# Nanobody variants against a UPF0033 domain

The binder covers a surface formed by two helices and an adjoining loop, where hydrophobic side chains lie beside lysines and arginines. The target is a UPF0033 domain-containing protein from Alcaligenaceae, and the binder is a 116-residue nanobody.

Target sequence: MSDTDRGGTQTPENQSGAEGAPAADMEIDATGLACPLPILRAKKALAQLESGQVLKVLTTDRNAIRDFQAFCRQTGNALVLQKEEGGRGIHYLRRR

Starting nanobody: QLQLVESGGGLVQAGGSLRLSCTASGSAEAAGWFRQGPGKEREFVAVIDFSGGVTWYVDSVKGRFTISRDNAKNTLYLQMNSLKSEDTAVYYCAANENIDRNSWYWGKGTRVTVSS

Structure prediction before any mutation:
């Protein structure tokens, strides 16, 4: 239940723990996938959540940071947190 | 094997419009348009998710481009308005038969050139 903003900034986020990251209600692995597939997978997963629940998405496509920002602005889902860790992007989306 | 054929590319003056078409040989769960400009990486342009009709766009084209589909003709469209020189690129249609698998299929592309 420790949903804090503190976290190690110089080390991989998974080794620093998830102290700066929100709790996720669902996690999907979109690593190895290129745009637009990570967005499509995230949209499908969000449809399974209720309003206010959080989806965690893992990506390796370097465009995913920008793409999730655009997706969230255009669909009304909140982009709660993005970070990069060990060559992966980590995106936390809150279902509208 | 899903086959995609694009058409509608061409030369247009800045501020003009073009409509791209993409006809598919089978069904898909999602489809979209990508583009690759001279000396640039291929970038996402627009996607439509067929299960809910949800669309989204790269910020640089939002409000100017519209993706749509005609299920009866198995055809995807990209209406491009207010074209700018930076929209010059080869445009590719792409479709995914099963989002849970990496089963993207790509067209051969259609060239769009926007003159200033």
């Amino acid at each position: 239940m420790s949903d804090t903003d503190r976290g190690g900034t110089q080390t991989p986020e998974n080794q620093s723990g998830a102290e700066g990251a929100p709790a996720a209600d669902m996690e999907i692995d979109a690593t190895g996938l290129a745009c637009p597939l990570p967005i499509l997978r995230a949209k499908k997963a969000l449809a399974q959540l209720e309003s206010g629940q959080v989806l965690k998405v893992l990506t390796t496509d370097r465009n995913a940071i920008r793409d999730f920002q655009a997706f969230c602005r255009q669909t009304g889902n909140a982009l709660v947190l993005q970070k990069e860790e060990g060559g992966r992007g980590i995106h936390y989306l809150r279902r509208r | 094997q899903l086959q995609l054929v694009e058409s509608g590319g061409g030369l247009v003056q800045a501020g003009g419009s073009l409509r791209l078409s993409c006809t598919a040989s089978g069904s898909a769960e999602a489809a979209g348009w990508f583009r690759q400009g001279p000396g640039k990486e291929r970038e996402f342009v627009a996607v439509i998710d067929f299960s809910g009709g949800v669309t989204w766009y790269v910020d640089s084209v939002k409000g100017r481009f519209t993706i749509s589909r005609d299920n009866a003709k198995n055809t995807l469209y990209l209406q491009m308005n207010s074209l700018k020189s930076e929209d010059t690129a080869v445009y590719y249609c792409a479709a995914n038969e099963n989002i849970d698998r990496n089963s993207w299929y790509w067209g051969k592309g259609t060239r769009v050139t926007v003159s200033s």

All structures and binding outcomes here are computed, and none has been tested by experiment. Numbering runs sequentially along each chain, not by an antibody scheme. Each candidate is made from, and compared with, the best nanobody so far, called the working design.

## 1. Asn102Arg

The Asn102Arg variant should bind the target about as well as the starting design. Asparagine rests against the target's Leu33 and Leu37, whereas arginine keeps only Leu33. Nearby, binder Ile99 shifts its packing from target Arg41 to Lys44, and binder Asp49 picks up target Leu40. These changes appear to balance, and the edit is set aside.

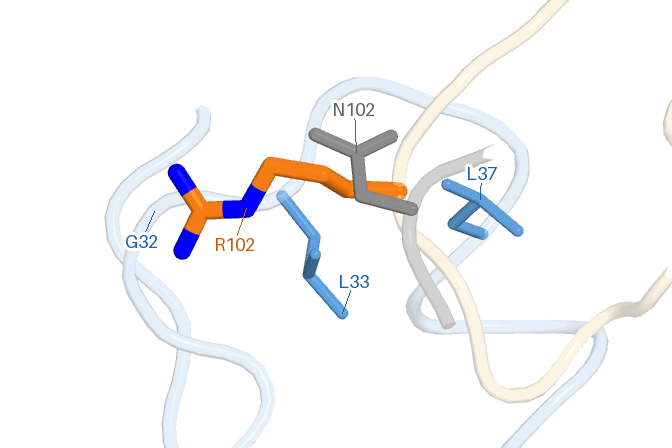
Asn102Arg, with the old side chain in gray, the new one in orange, and target Gly32, Leu33 and Leu37 in blue. In every panel, a dashed line is a polar contact in that particular model; the discussion ignores those that don't recur across predictions.

## 2. Val54Gly

Predicted binding improves after Val54Gly. Valine presses against Lys43 on a target helix, which glycine only grazes. Binder Asp49 also stops packing on that lysine, and binder Trp56 leaves target Leu40. Lost contacts do not readily explain a gain, though removing a branched side chain may relieve crowding or backbone strain. Val54Gly enters the working design.

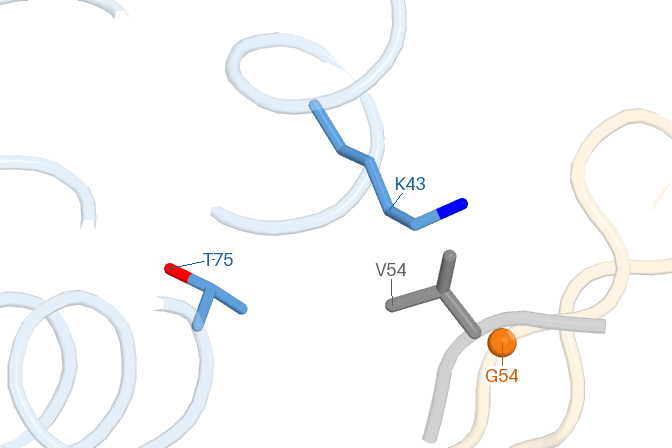
Val54Gly beside target Lys43 and Thr75.

## 3. Trp56Tyr

In the Trp56Tyr variant, the modelled association with the target is about as strong as in the working design. Tryptophan spans both target helices, touching Ile39, Asp67 and Phe71, while tyrosine retains just Phe71. A smaller aromatic ring seems sufficient but brings no advantage here, so the edit is not kept.

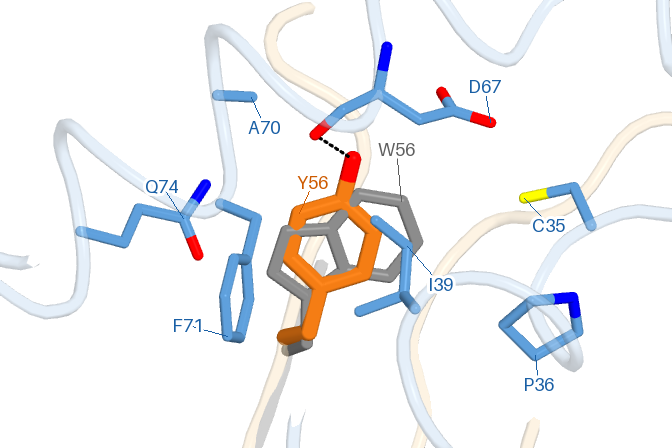
Trp56Tyr among target residues including Ile39, Asp67 and Phe71.

## 4. Gly53Glu

Gly53Glu is expected to leave the nanobody less able to bind. Glycine lies just within reach of target Lys43, but glutamate finds no lasting partner, despite its complementary charge. Binder Asp49 resumes packing on that lysine. The contacts give no clear cause for the loss, and Gly53 stays.

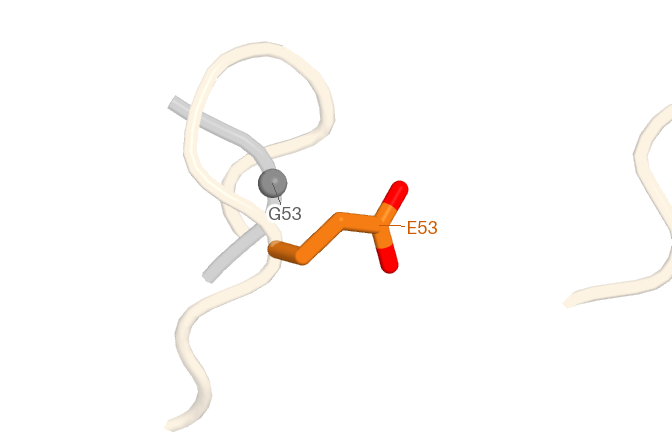
Gly53Glu, with no target residue near enough to be drawn.

## 5. Trp104Pro

Introduced into the working design, Trp104Pro produces a predicted loss in binding. Tryptophan covers the target's Pro36 and Leu37, where loop meets helix, whereas proline only brushes Leu37. Binder Val47 also loses target Leu40, although binder Trp56 gains it. Giving up the broad ring probably leaves this hydrophobic patch poorly covered, and the edit is dropped.

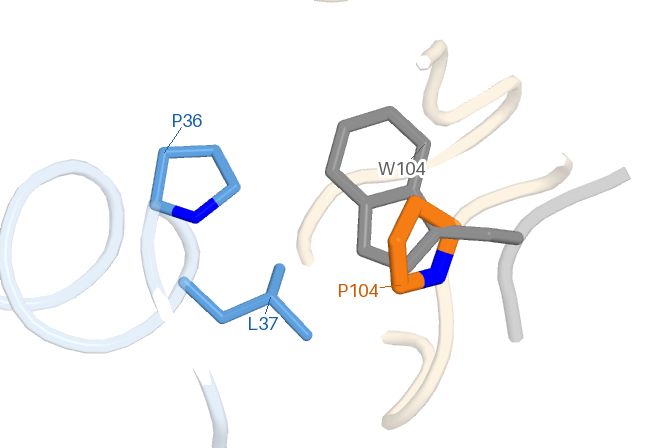
Trp104Pro next to target Pro36 and Leu37.

## 6. Val47Met

Checked in silico, Val47Met looks like a downgrade. Both side chains touch target Pro36 and Leu40. Elsewhere, binder Asn102 loses its packing on target Leu33, while binder Asp49 and Trp56 gain packing on target Lys43 and Leu40, respectively. The longer methionine may nudge the interface out of position at a spot that valine already fills. Val47 stays.

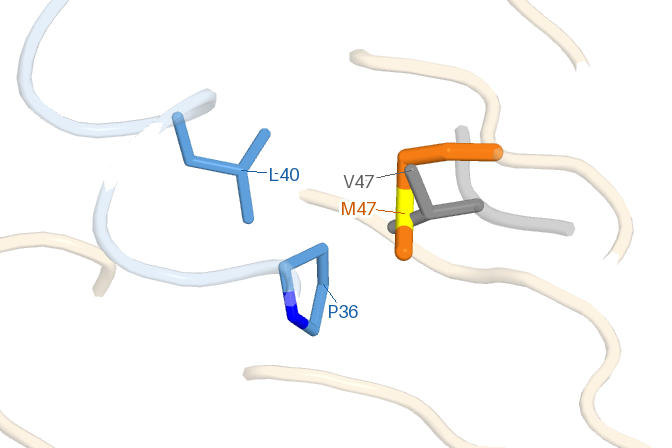
Val47Met facing target Pro36 and Leu40.

## 7. Gly53Asp, Trp56Leu and Asp100Glu

The candidate with Gly53Asp, Trp56Leu and Asp100Glu should bind about as tightly as the working design. Binder Asp53 makes no stable contact. Leucine at 56 keeps target Ile39 and Phe71 but lets go of Asp67, and glutamate at 100 preserves the salt bridges to target Arg41 and Lys44. Much of the hydrophobic and charged pairing survives, which may explain the tie, although opposing effects could be hidden. The set is not adopted.

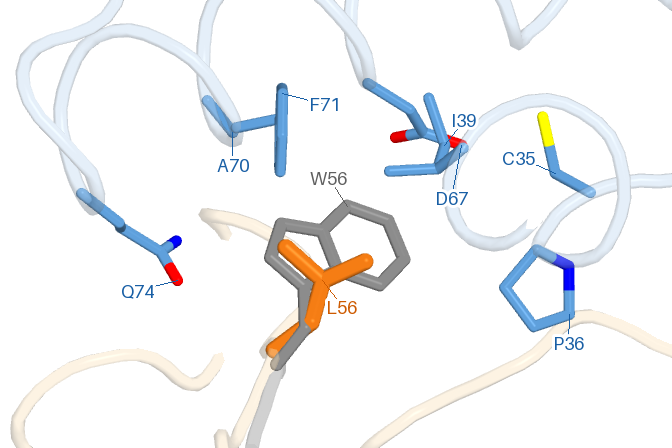
Trp56Leu among target residues including Ile39, Asp67 and Phe71.

## 8. Asp49Asn, Asn96Leu and Ile99Phe

Computed binding deteriorates after Asp49Asn, Asn96Leu and Ile99Phe. Neutralizing binder position 49 removes its salt bridge to target Lys43, and position 96 scarcely reaches target Leu37 with either side chain. Phenylalanine at 99 stays on target Leu40 but trades packing on Arg41 for a backbone hydrogen bond. The lost charge pair or the bulkier ring could be responsible, but this candidate cannot separate them. None of the edits is kept.

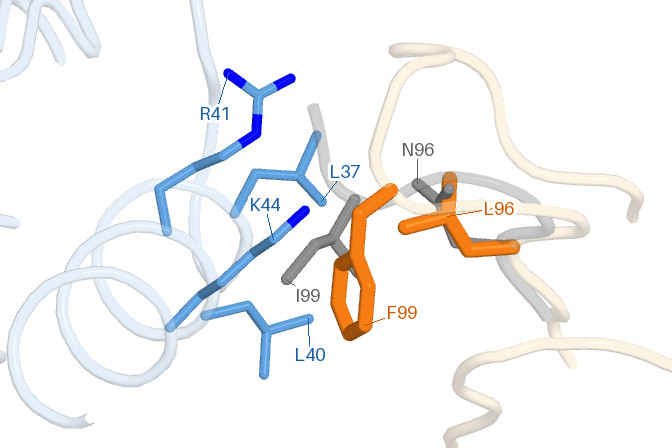
Ile99Phe and Asn96Leu with target Leu37, Leu40, Arg41 and Lys44.

## 9. Asp100Trp

In the Asp100Trp variant, the predicted hold on the target is weaker than in the working design. Aspartate forms salt bridges with target Arg41 and Lys44. Tryptophan lies against both and makes a backbone hydrogen bond to Arg41, while binder Ser51 gains a hydrogen bond to Lys44. This basic patch seems to prefer an acid to a large neutral ring, and the edit is dropped.

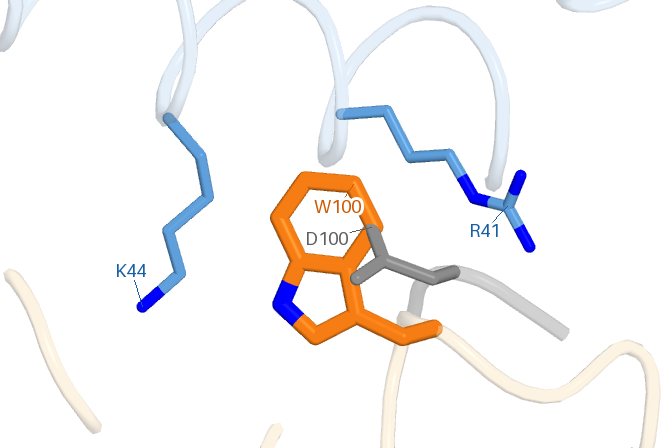
Asp100Trp beside target Arg41 and Lys44.

## 10. Asn102Pro

Asn102Pro is predicted to leave the nanobody better able to bind. Proline keeps the contact with Leu33 in the target loop but gives up asparagine's hydrogen bond to the backbone of target Gly32. The salt bridge from binder Asp49 to target Lys43 also disappears. The contacts do not account for the gain, but proline may stiffen the binder loop in a suitable shape. Asn102Pro joins Val54Gly in the working design.

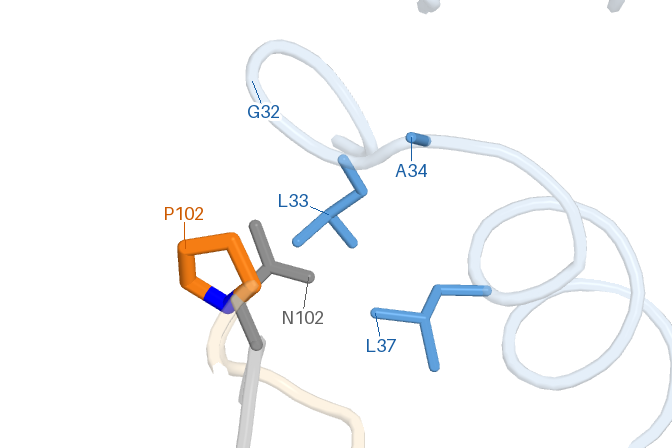
Asn102Pro near target Gly32, Leu33, Ala34 and Leu37.

## 11. Trp56Tyr, Arg101Leu and Trp104Arg

Introduced together, Trp56Tyr, Arg101Leu and Trp104Arg produce no net change in predicted binding. Tyrosine keeps target Ile39 and Phe71, exchanges Pro36 for Gln74, and hydrogen-bonds to the backbone of Asp67. Binder position 101 remains peripheral. Arginine at 104 replaces packing on target Pro36 and Leu37 with hydrogen bonds to the backbone of target Ala34 and Cys35. The new polar contacts may offset the lost packing, and the working design is unchanged.

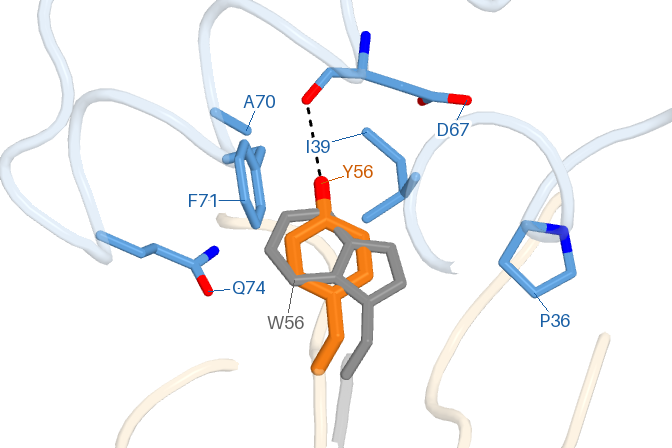
Trp56Tyr among target residues including Ile39, Asp67, Phe71 and Gln74.

## 12. Asp49Leu, Trp56Tyr and Asp100Glu

Checked in silico, the combination of Asp49Leu, Trp56Tyr and Asp100Glu looks like an upgrade. Binder Asp49 hardly touches the target by now, whereas leucine lies against target Lys43 and Lys44, presumably along their hydrocarbon stems. Tyrosine gives up target Pro36, keeps Ile39 and Phe71, adds Ala70 and Gln74, and hydrogen-bonds to the Asp67 backbone.

Glutamate at 100 still leans on target Arg41 but loses the salt bridge, while binder Glu29 gains one with target Lys44. Trp56Tyr alone is neutral in candidate 3, in an earlier background, and no single edit can be credited here. All three are carried forward.

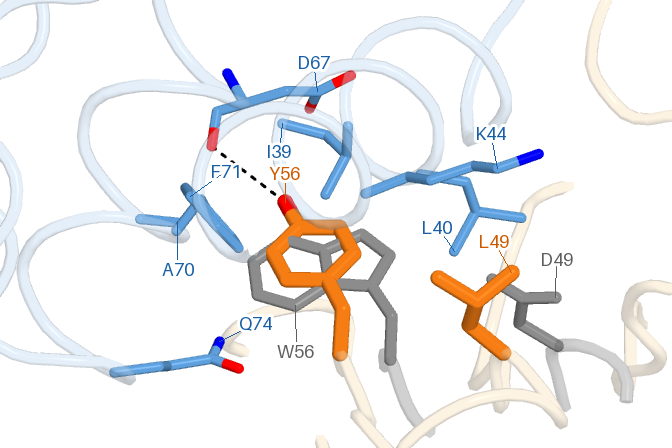
Trp56Tyr and Asp49Leu with target residues including Ile39, Lys44, Asp67 and Phe71.

## 13. Leu49Ile, Tyr56Phe and Arg101Asn

The candidate with Leu49Ile, Tyr56Phe and Arg101Asn should bind about as well as the working design. Isoleucine keeps target Lys43 and swaps Lys44 for Leu40. Phenylalanine preserves the ring's packing without the hydrogen bond to target Asp67, and binder position 101 stays at the margin. Binder Ile99 and Glu100 gain polar contacts with target Arg41. The tyrosine hydroxyl seems dispensable in this combination, but the edits are not adopted.

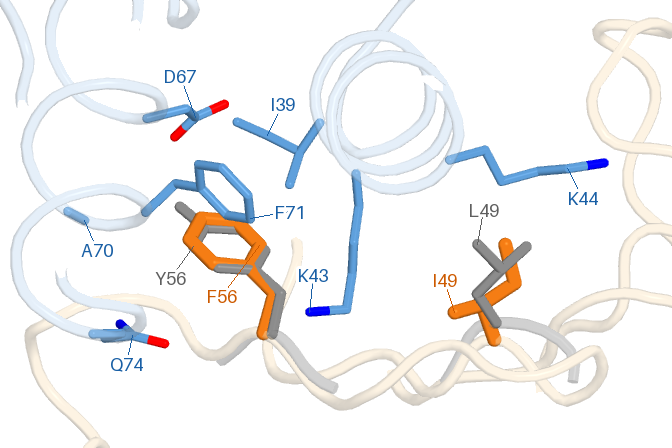
Tyr56Phe and Leu49Ile with target residues including Ile39, Lys43, Asp67 and Phe71.

## 14. Trp104Tyr

Predicted binding deteriorates sharply after Trp104Tyr. Both rings contact target Pro36 and Leu37. Binder Leu49 loses target Lys44, while binder Ile99 and Glu100 gain backbone hydrogen bonds to target Arg41. These shifts do not explain so large a drop, though tyrosine may cover the patch less completely. Trp104 stays.

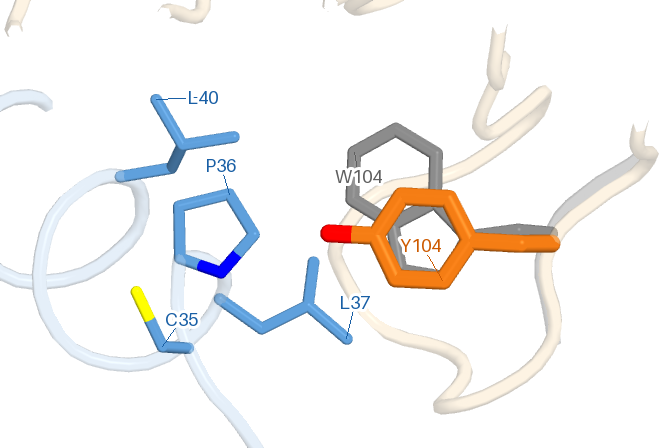
Trp104Tyr with target Cys35, Pro36, Leu37 and Leu40.

## 15. Tyr56Gly

In the Tyr56Gly variant, modelled binding is far weaker than in the working design. Tyrosine's packing on target Ile39, Ala70, Phe71 and Gln74 vanishes, along with its hydrogen bond to Asp67. Glycine supplies no lasting contact in return, probably leaving a gap where the ring bridges the helices. The edit is dropped.

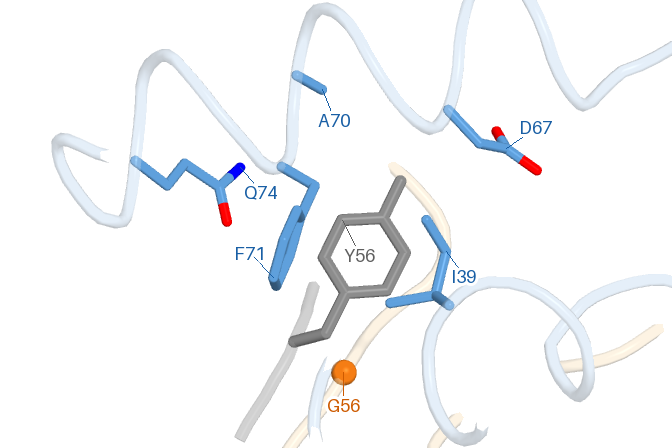
Tyr56Gly facing target Ile39, Asp67, Ala70, Phe71 and Gln74.

## 16. Gly54Thr, Arg101Leu and Pro102Arg

Gly54Thr, Arg101Leu and Pro102Arg are expected to leave the nanobody much less able to bind. Threonine restores packing on target Lys43, and leucine, like the arginine it replaces, only skims the target. Arginine at 102 keeps target Leu33 and adds a hydrogen bond to the Gly32 backbone, while binder Glu100 gains a salt bridge to target Arg41. Added contacts do not explain the loss. Replacing the previously favorable glycine and proline may disturb the binder's loops, though the individual effects are unresolved. None is kept.

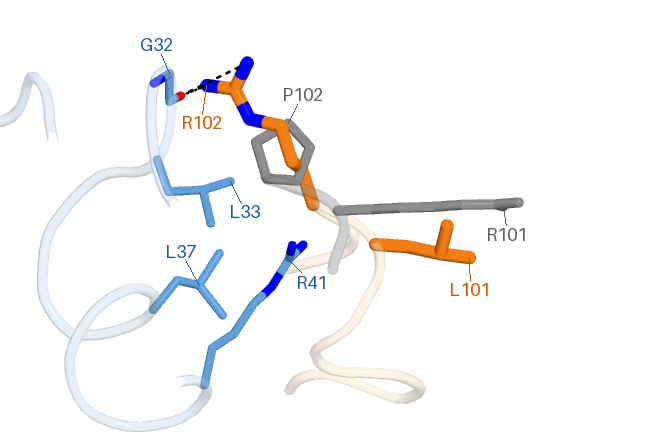
Pro102Arg and Arg101Leu near target Gly32, Leu33, Leu37 and Arg41.

## 17. Ile99Asp

Introduced into the working design, Ile99Asp produces a large predicted loss in binding. Isoleucine nestles along a target helix against Leu37, Leu40, Arg41 and Lys44, whereas aspartate offers only a salt bridge to Lys44. Binder Tyr56 and Glu100 also lose their packing on target Ala70 and Arg41, respectively. A charge pair apparently cannot replace the hydrophobic fit, so Ile99 stays.

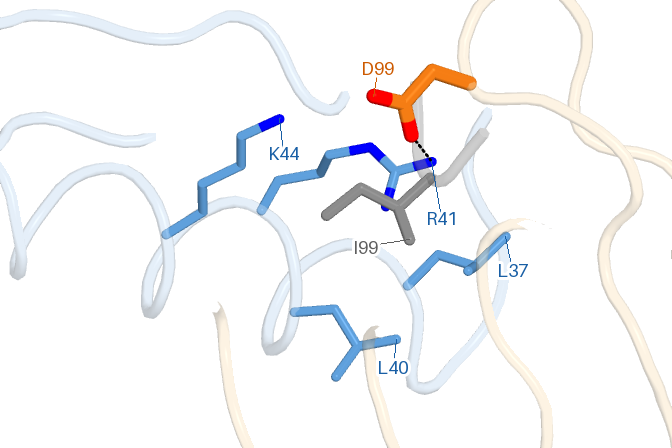
Ile99Asp against target Leu37, Leu40, Arg41 and Lys44.

## 18. Tyr56Ser

Checked in silico, Tyr56Ser looks like a downgrade. Serine abandons the ring's contacts around target Ile39 and Phe71 and hydrogen-bonds to target Lys43, as do the backbones of binder Gly53 and Thr55. These bonds may explain why the loss is milder than with glycine, but they do not seem to make up for the packing. Tyr56 stays.

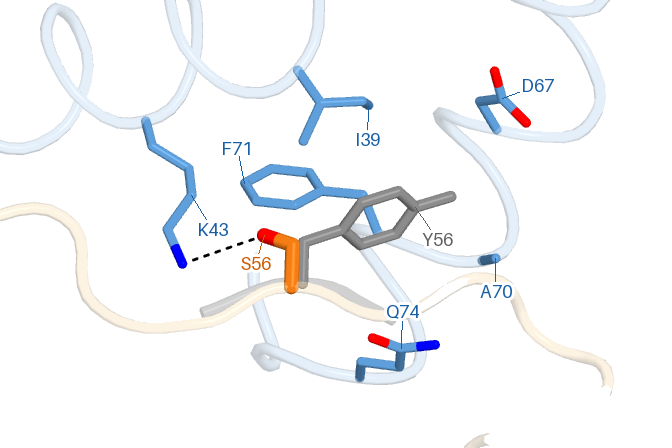
Tyr56Ser among target residues including Ile39, Lys43 and Phe71.

## The final design

The best design is candidate 12, which carries Asp49Leu, Val54Gly, Trp56Tyr, Asp100Glu and Asn102Pro. It is predicted to bind far better than the start, and its interface is modelled with confidence.

Final nanobody: QLQLVESGGGLVQAGGSLRLSCTASGSAEAAGWFRQGPGKEREFVAVILFSGGGTYYVDSVKGRFTISRDNAKNTLYLQMNSLKSEDTAVYYCAANENIERPSWYWGKGTRVTVSS

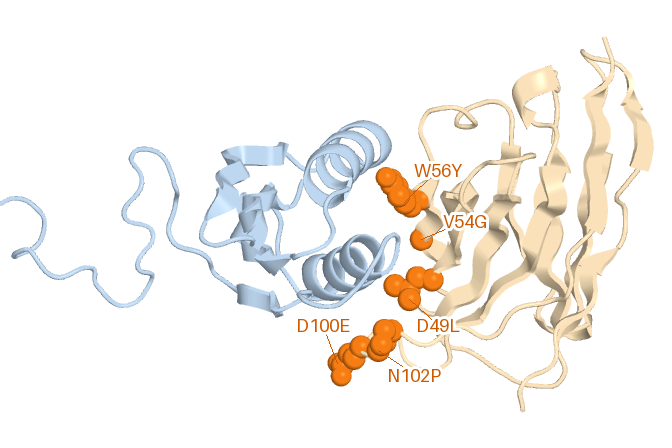
The final complex, with the target in pale blue, the binder in pale orange, and side chains that differ from the start as orange spheres.

## What this target wants from a binder

The predictions favor a hydrophobic center. Binder Ile99 lies along the target helix from Leu37 to Lys44, binder Trp104 covers target Pro36 and Leu37, and a compact valine at 47 meets target Pro36 and Leu40. Binder position 56 needs a sizeable hydrophobic group against target Ile39 and Phe71. Tyrosine and tryptophan both serve, and phenylalanine and leucine are tolerated alongside other edits.

Around this center, the predictions favor glycine at binder position 54, proline at 102 and an acid at 100 near target Arg41, with leucine at 49 as part of the best combination. Binder Phe34 and Phe44 rest on the target loop, and binder Glu29 and Asp59 pair with target Lys44 and Arg73, although no candidate tests these positions.

The predictions argue against glycine or serine at binder position 56, proline or tyrosine at 104, methionine at 47 and tryptophan at 100. They also discourage adding an acid merely because a target lysine is near, as with glutamate at 53 or aspartate at 99, especially where it displaces hydrophobic packing.